Scientist: The target is the molecular chaperone Hsp90 from an unclassified Chloroflexota bacterium, possibly only one domain of it.
Target sequence: MIRQMLYSGPSRAVLHEAYAKMGRIDEHAPIRTRSEIDIDAPIERVWEQLIDLPAWPTIDPSFRRVRLGASLAVDAHFSFVLNNFPIRARIAVFEPGRELTWTGVSLWFKAVDQHRLEPGIGGGTHYTVAESLAGILAPLFINSAQLKAQHDRWQAAFKRIVENSG
The binder is a nanobody, and it is the first template.
Starting binder sequence: QVQLVESGGGLVQAGGSLRLSCTASGYPRNPLLMAWYRQAPGKERELVAAISLGGNTYYADSVKGRFTISRDNTKNTVSLQMDSLKPEDTAVYYCNANVGDLERNRFLDFWGQGTQVTVSS

Folding the sequences together gives this model.
Amino acid sequence: MIRQMLYSGPSRAVLHEAYAKMGRIDEHAPIRTRSEIDIDAPIERVWEQLIDLPAWPTIDPSFRRVRLGASLAVDAHFSFVLNNFPIRARIAVFEPGRELTWTGVSLWFKAVDQHRLEPGIGGGTHYTVAESLAGILAPLFINSAQLKAQHDRWQAAFKRIVENSG
Amino acid sequence: QVQLVESGGGLVQAGGSLRLSCTASGYPRNPLLMAWYRQAPGKERELVAAISLGGNTYYADSVKGRFTISRDNTKNTVSLQMDSLKPEDTAVYYCNANVGDLERNRFLDFWGQGTQVTVSS
Repeated sequence: MIRQMLYSGPSRAVLHEAYAKMGRIDEHAPIRTRSEIDIDAPIERVWEQLIDLPAWPTIDPSFRRVRLGASLAVDAHFSFVLNNFPIRARIAVFEPGRELTWTGVSLWFKAVDQHRLEPGIGGGTHYTVAESLAGILAPLFINSAQLKAQHDRWQAAFKRIVENSG
Repeated sequence: QVQLVESGGGLVQAGGSLRLSCTASGYPRNPLLMAWYRQAPGKERELVAAISLGGNTYYADSVKGRFTISRDNTKNTVSLQMDSLKPEDTAVYYCNANVGDLERNRFLDFWGQGTQVTVSS
């Protein structure tokens, strides 16, 4: 527990270029989560809902004030508020039907947010969210269990919206 | 602008106690995080204790059980009660505050000028 309080992680640039773009989260971060869910919908439908970032607040009101600059693409910037924390995000991976990953910064905290889709059973979709979160004394503000609960809640709400919009 | 003013340092014999205090002024909001660091001659500055706005605390292993950090959010004051002091605790102690503008996703990191703590054997 001890030295994790002082862990600040890689610089923003290294986190983006050497971790997020390479399909990795920061495995040394004190706060790490992985959540997954099976969705009874084709992967193309799930992808369309996932990349509709301005709609996220209607799915989970923990998200607010989503702002996109231009088209979603690698290195594009967007921003939002999550649980009253403002986040500036930069897309690291944008692979239609497969992966949306970004690096995010809030105050002195840095995160990799990895969203992956794979074919599921019966023509459905398997959706995985992974995150690493680091910054000096970050565990005083949030722990892995709290972050996972938020991701589990997001995925359940997302699943419901995607499955009922058909 | 934000100013941090430390007090309570001094000379004390080993086994004694001191209470450091630090008040943050010039900012309209409570700091998200307040902390005490220390620096002995020839050494790098090290984190001693920290306390979040929500009251969660951190202590370096070298001071656990001997030091207690607390804060008064109505006055933006952080205190460090230092008991069972050892010569190894001799250092300049610095108050640190991280204040934030969550609307603009900005934070500011402020430091006091330091207060000397000397523990003699």
The structures here are computed, and so is the direction of each change in binding; no measurement has confirmed either. The first step is L32N, in CDR1. How does it fare?

Colleague: It ranks far lower than the template, so L32 stays. In the starting model L32 only grazes the target's L107 and F141, yet with N32 the model no longer settles on a trustworthy binding pose. A likely reason is polarity: an amide is a poor neighbour for two greasy side chains.

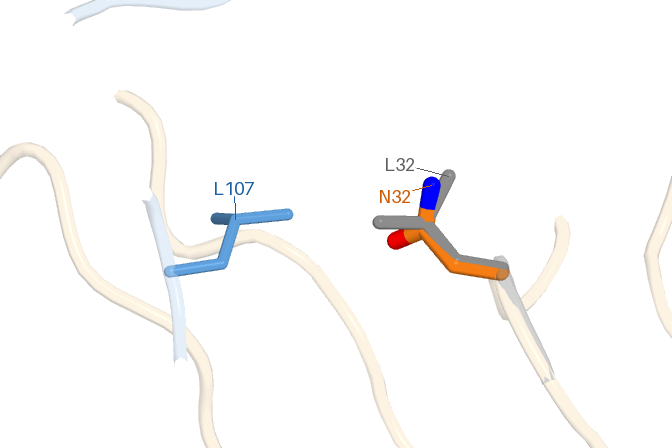
Close-up of L32N laid onto the earlier design's pose, with the old side chain in gray, the new one in orange and the target's L107 in blue. These views use one predicted model apiece and draw its polar contacts as dashes; the text follows the consensus of the predictions, so the two can differ.

Scientist: The next step makes three mutations together: N56S and Y58H in CDR2, and L102W in CDR3. What happens?

Colleague: Again the variant ranks far lower, and none of the three is kept. In the template, N56's side chain hydrogen-bonds to the backbone of the target's L140, Y58 lies against M5, L6, L137 and L140, and L102 sits on F85, P86 and L107. The triple mutant has no reliable pose. Weaker greasy contact from H58 may contribute, but the three changes can't be separated.

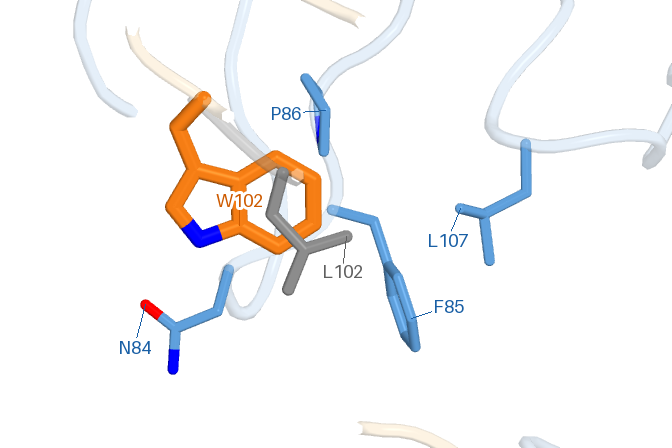
Close-up of L102W with the target's N84, F85, P86 and L107.

Scientist: Now F107M, near the end of CDR3. F107 rests on the target's L107 and W108. Does methionine do as well?

Colleague: It ranks higher, and M107 enters the template. The new side chain keeps its contact with W108 but loses the one with the target's L107. Fewer contacts alongside a better rank means the contacts don't explain this gain. They do show that an aromatic ring isn't required here.

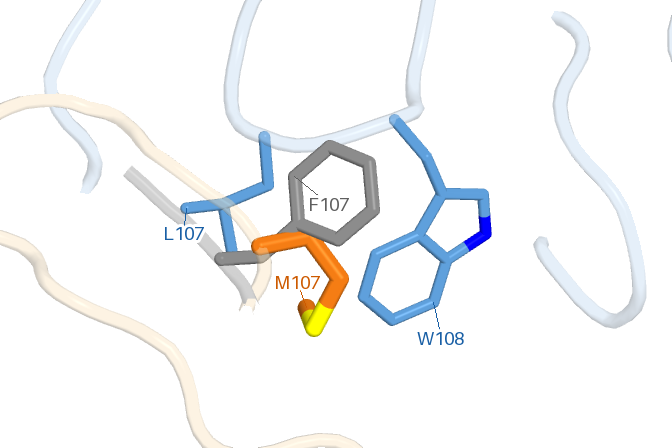
Close-up of F107M with the target's L107 and W108.

Scientist: Next door is R106Y, also in CDR3. What does swapping the charge for a ring do?

Colleague: This one ranks lower, so R106 is retained. The arginine makes only slight contact with the target's L107, and the tyrosine makes no lasting contact at all. So small a loss hardly accounts for the drop, and the cause stays open.

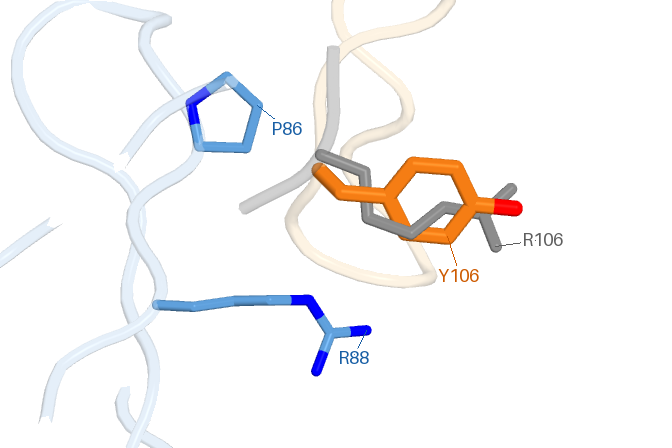
Close-up of R106Y, the old binder laid onto the new pose, with the target's P86 and R88.

Scientist: N105Q keeps the amide and adds one carbon. What does N105 do in the template, and does the longer version manage it?

Colleague: The mutation ranks far lower, and N105 stays. Its side chain hydrogen-bonds to the backbone of the target's P86, V105 and L107, while the residue also packs against P86 and R88. With Q105 the model finds no dependable pose. Since the chemical group is the same, the extra length is the probable problem.

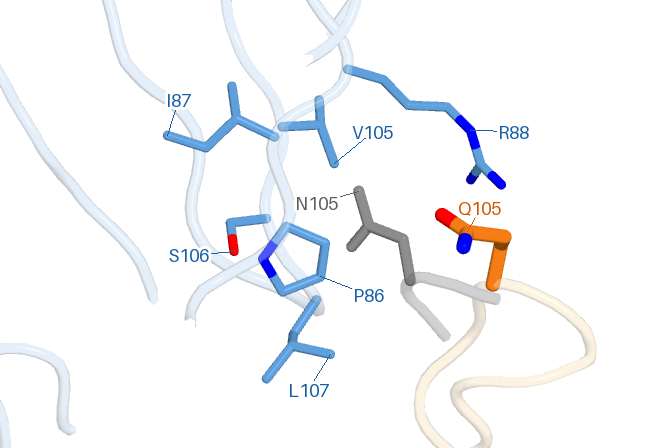
Close-up of N105Q laid onto the earlier design's pose, with the target's P86, I87, R88, V105, S106 and L107.

Scientist: L102F comes next, this time on its own. L102 touches the target's P86 and L107 in the current template. What does a ring change?

Colleague: The variant ranks higher, and F102 is carried forward. It holds P86 and L107 and adds F85, while Y58 in CDR2 picks up the target's L6. A larger, flat, greasy side chain plausibly covers more of this nonpolar patch.

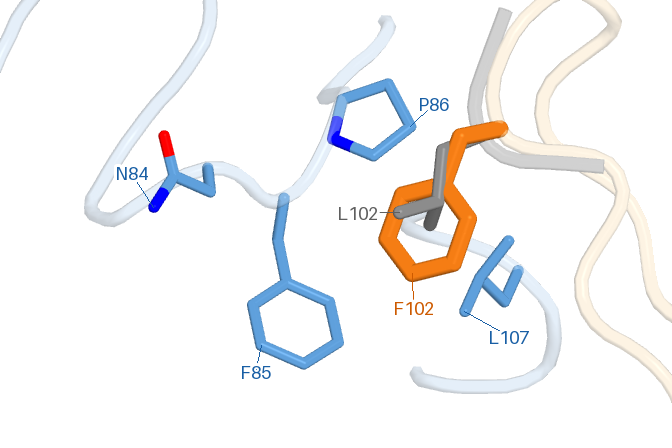
Close-up of L102F with the target's N84, F85, P86 and L107.

Scientist: The following step pairs Y58N in CDR2 with N105H in CDR3. Where does that land?

Colleague: Far lower, with neither mutation kept. Y58 covers the target's M5, L6, L137 and L140, and N105 supplies its three side-chain hydrogen bonds to backbone; the double mutant has no convincing pose. N58 is smaller and more polar than tyrosine, which suits that greasy surface poorly, though H105 could be equally to blame.

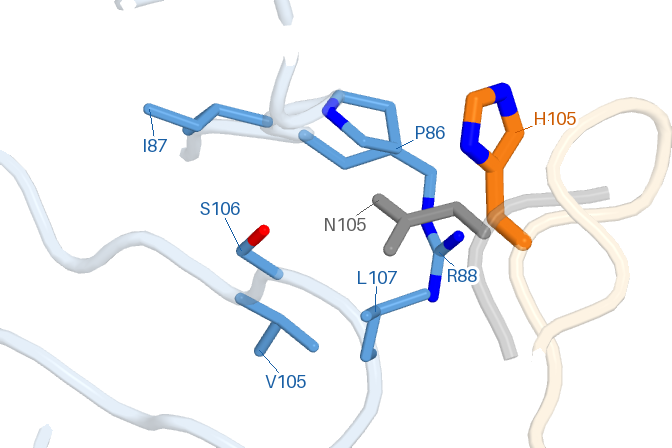
Close-up of N105H laid onto the earlier design's pose, with the target's P86, I87, R88, V105, S106 and L107.

Scientist: Then Y58D, R104Y and N105F together. R104 is in CDR3 and only brushes the target's R88. What is the result?

Colleague: The triple mutant ranks far lower and is dropped, again without a pose the model trusts. Two changes look costly on simple grounds: D58 puts a charge among nonpolar residues, and F105 cannot form the hydrogen bonds N105 makes. How much each one matters, and whether R104Y matters at all, is unresolved.

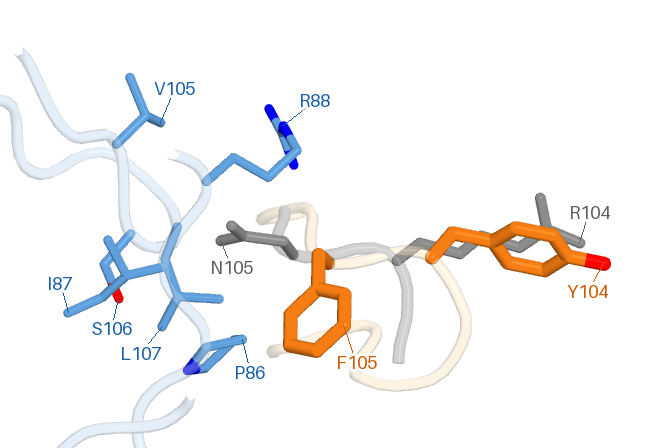
Close-up of N105F and R104Y laid onto the earlier design's pose, with the target's P86, I87, R88, V105, S106 and L107.

Scientist: Now Y58F in CDR2 with N98R in CDR3. N98 has no lasting contact in this template. What do the two do?

Colleague: Together they rank higher, and both join the template. F58 now packs on the target's I2, M5 and L140, giving up L6 and L137, while R98 lies along W108 and I136. Around them, L32 gains W108, L47 gains L6 and A50 gains L137, whereas D61 loses I2 and M107 loses L107. The longer arginine probably reaches target surface that asparagine misses, but the pair can't be split into separate credits.

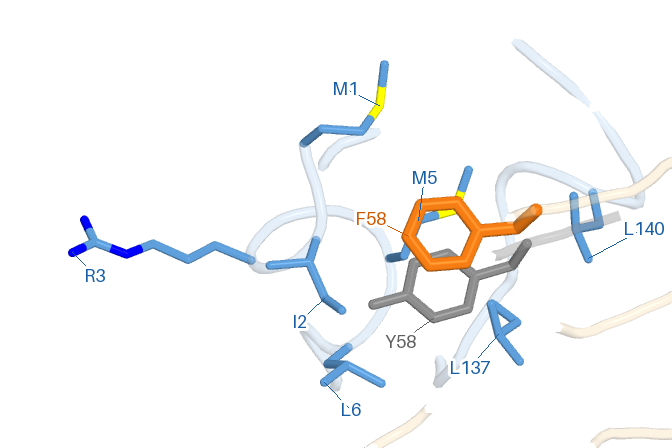
Close-up of Y58F with the target's M1, I2, R3, M5, L6, L137 and L140.

Scientist: L32E, F58Q and N105T arrive as a set. How does the set rank?

Colleague: Far lower, so the template is unchanged. L32 was packing on the target's W108 and F141, F58 on I2, M5 and L140, and N105 was hydrogen-bonding to the backbone of V105 and L107. All of that is lost along with a credible pose. A charge at 32 and an amide at 58 both sit badly with greasy neighbours, though the set doesn't show which mutation does the most harm.

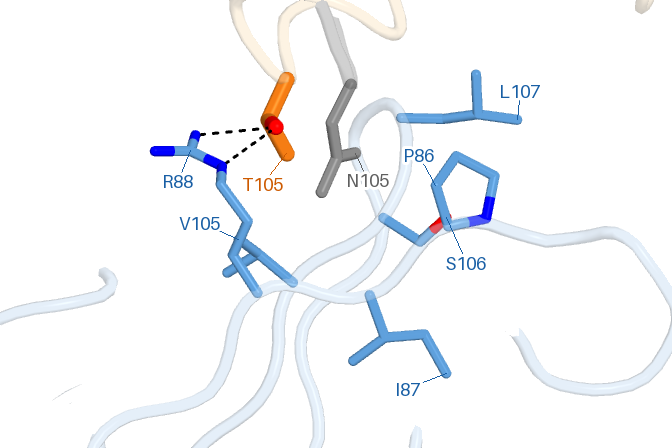
Close-up of N105T with the target's P86, I87, R88, V105, S106 and L107.

Scientist: N105D changes the amide to an acid of nearly the same size. With the target's R88 close by, does the charge pay off?

Colleague: No, it ranks far lower, and N105 remains. D105 does gain a salt bridge with R88, but the side-chain hydrogen bonds to V105 and L107 disappear, as does the packing on P86. N56 also loses its packing on L140. One salt bridge apparently doesn't make up for what the amide was doing.

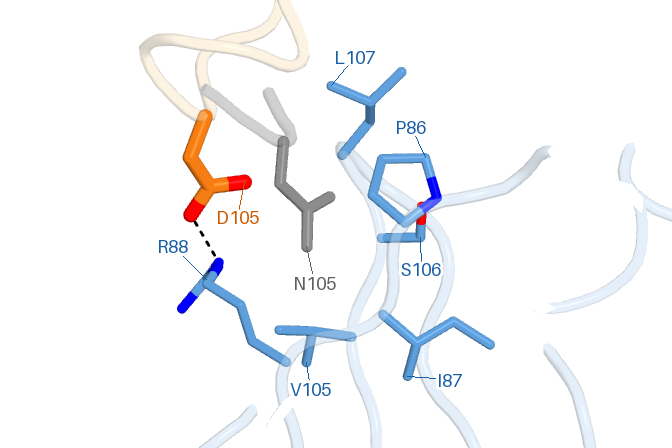
Close-up of N105D with the target's P86, I87, R88, V105, S106 and L107.

Scientist: Next are N30T in CDR1, and V99F and M107V in CDR3. Only M107 touches the target steadily, at W108. What comes of it?

Colleague: The trio ranks higher, and all three mutations are kept. V107 still packs on W108, while T30 and F99 make no lasting contact, just like the residues they replace. The listed contacts therefore don't explain the improvement or say which mutation brings it.

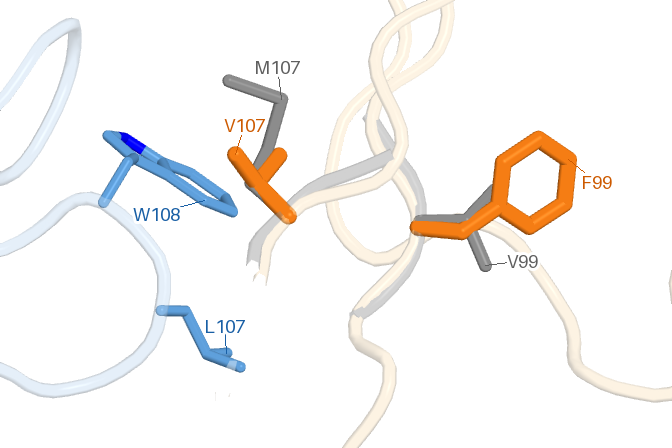
Close-up of M107V and V99F with the target's L107 and W108.

Scientist: L33H in CDR1 comes with R106S in CDR3. L33 packs on the target's W108, L137 and F141. Does histidine hold that spot?

Colleague: It touches the same three residues, yet the pair ranks lower and isn't adopted. S106 still only skims L107. Elsewhere F58 loses L140 and F102 loses N84, while S52 gains L140 and N105 gains S106. Histidine's greater polarity in a nonpolar pocket may be part of it, but R106S can't be ruled out.

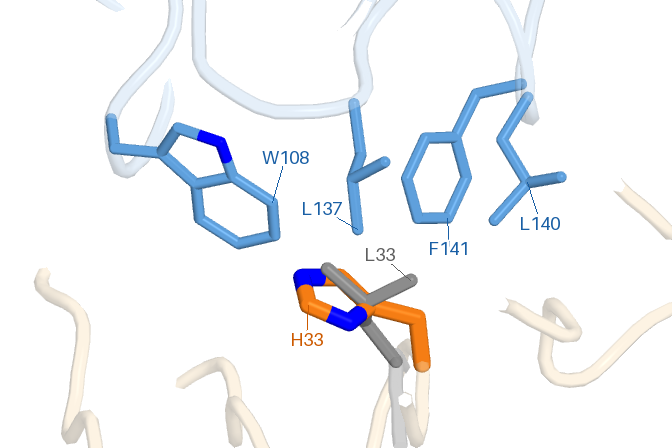
Close-up of L33H with the target's W108, L137, L140 and F141.

Scientist: The next step is F58Y, F102L and V107N. Two of these restore the starting residues. What do they do in the present template?

Colleague: The combination ranks lower, and the template stands. Y58 keeps only M5, where F58 also packed on the target's M1, I2 and L140. L102 keeps P86 and L107 but drops N84 and F85. N107 holds W108 and adds L107. The shrunken greasy contact at 58 and 102 fits the result, without dividing the blame.

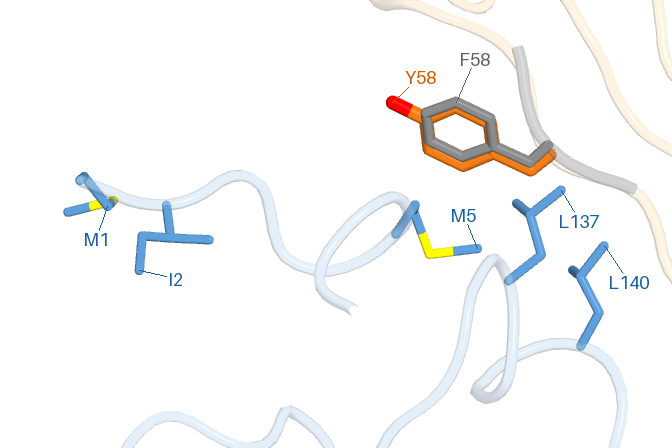
Close-up of F58Y with the target's M1, I2, M5, L137 and L140.

Scientist: A50L in CDR2, with G100D and N105R in CDR3?

Colleague: Far lower, and none is kept. The binder moves to a different pose: L50 packs on the target's L68, D100 hydrogen-bonds to W47 and packs on P96, and R105 lies against the target's R98. Two positive charges side by side should repel. Because the whole pose shifts, the step says little about any single position.

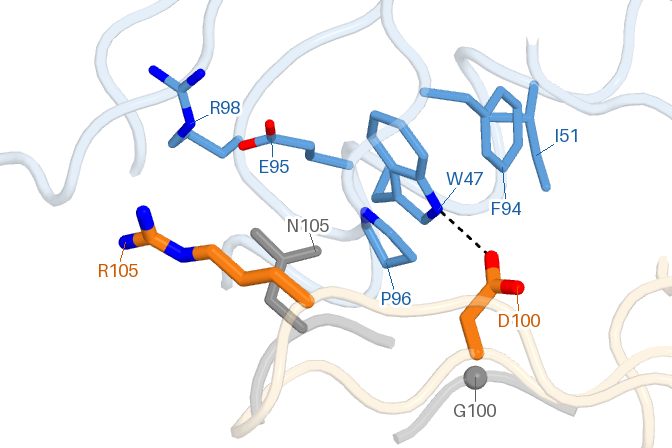
Close-up of N105R and G100D, the old binder laid onto the new pose, with the target's W47, I51, F94, E95, P96 and R98.

Scientist: G100W, alone, puts the largest side chain where there was none. G100 just grazes the target's L107. Does the added surface help?

Colleague: It ranks far lower, so G100 stays, even though W100 packs on both L107 and W108. Other contacts give way: L32 trades F141 for L107, F58 loses L140 and F102 loses N84, though A60 gains I2. The bulky ring may be crowding its neighbours out of place.

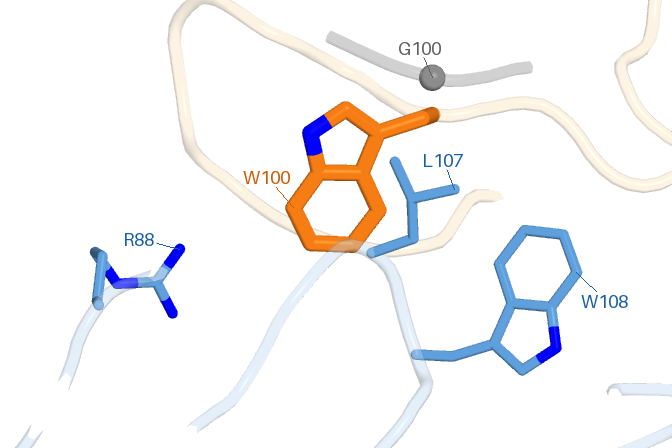
Close-up of G100W with the target's R88, L107 and W108.

Scientist: And A50F, N56R and F58M, all in CDR2?

Colleague: That set also ranks far lower, and the template holds. A50 had packed on the target's L137, N56 had hydrogen-bonded to the backbone of L140, and F58 had covered M1, I2, M5 and L140. The triple mutant has no pose to rely on. R56 cannot offer the same small amide, and F50 is much bulkier than alanine, but the step doesn't isolate either.

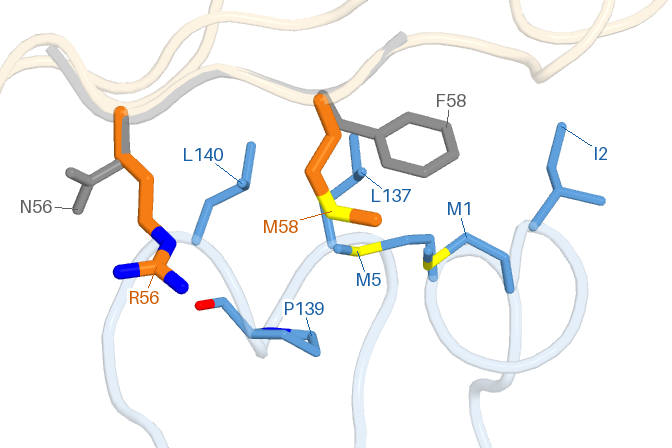
Close-up of F58M and N56R laid onto the earlier design's pose, with the target's M1, I2, M5, L137, P139 and L140.

Scientist: That was the last step. Which design stands as best?

Colleague: The one carrying N30T, Y58F, N98R, V99F, L102F and F107V, which is predicted to rank far higher than the start.
Final binder sequence: QVQLVESGGGLVQAGGSLRLSCTASGYPRTPLLMAWYRQAPGKERELVAAISLGGNTFYADSVKGRFTISRDNTKNTVSLQMDSLKPEDTAVYYCNARFGDFERNRVLDFWGQGTQVTVSS

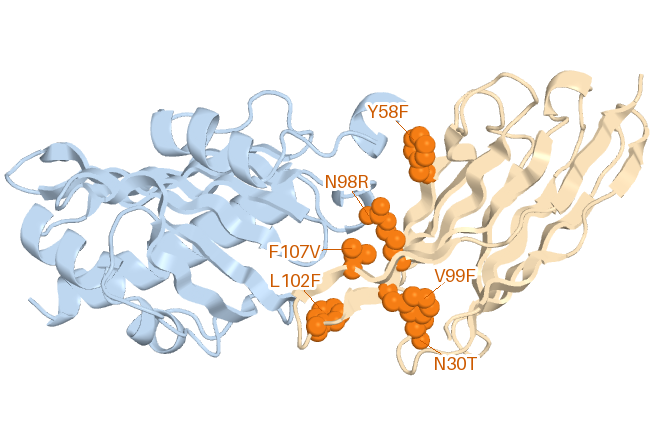
The whole final complex, with the target in pale blue, the binder in pale orange and the side chains that differ from the start as orange spheres.

Scientist: So what does this target want from a binder?

Colleague: The predictions favor a greasy surface with a few well-placed polar groups. N105 is the clearest case: every replacement tried ranks far lower, and Q and D do so alone. It wants a short, uncharged amide that reaches the backbone of the target's P86, V105 and L107.

At 102, phenylalanine beats leucine on its own, against F85, P86 and L107. At 58, the favored side chain is a large aromatic one over M1, I2, M5 and L140; phenylalanine appears in the best design, but its edge over tyrosine was never tested alone. L32 should stay greasy, since asparagine alone is costly, and L33 probably should too. N56 is best left as it is, with the doubt that it changed only in company.

R98 is worth keeping for its reach to W108 and I136, though it came in with Y58F. Position 107 accepts methionine or valine against W108. What to avoid is bulk at G100, tyrosine at 106, and polar or charged groups facing the greasy patches.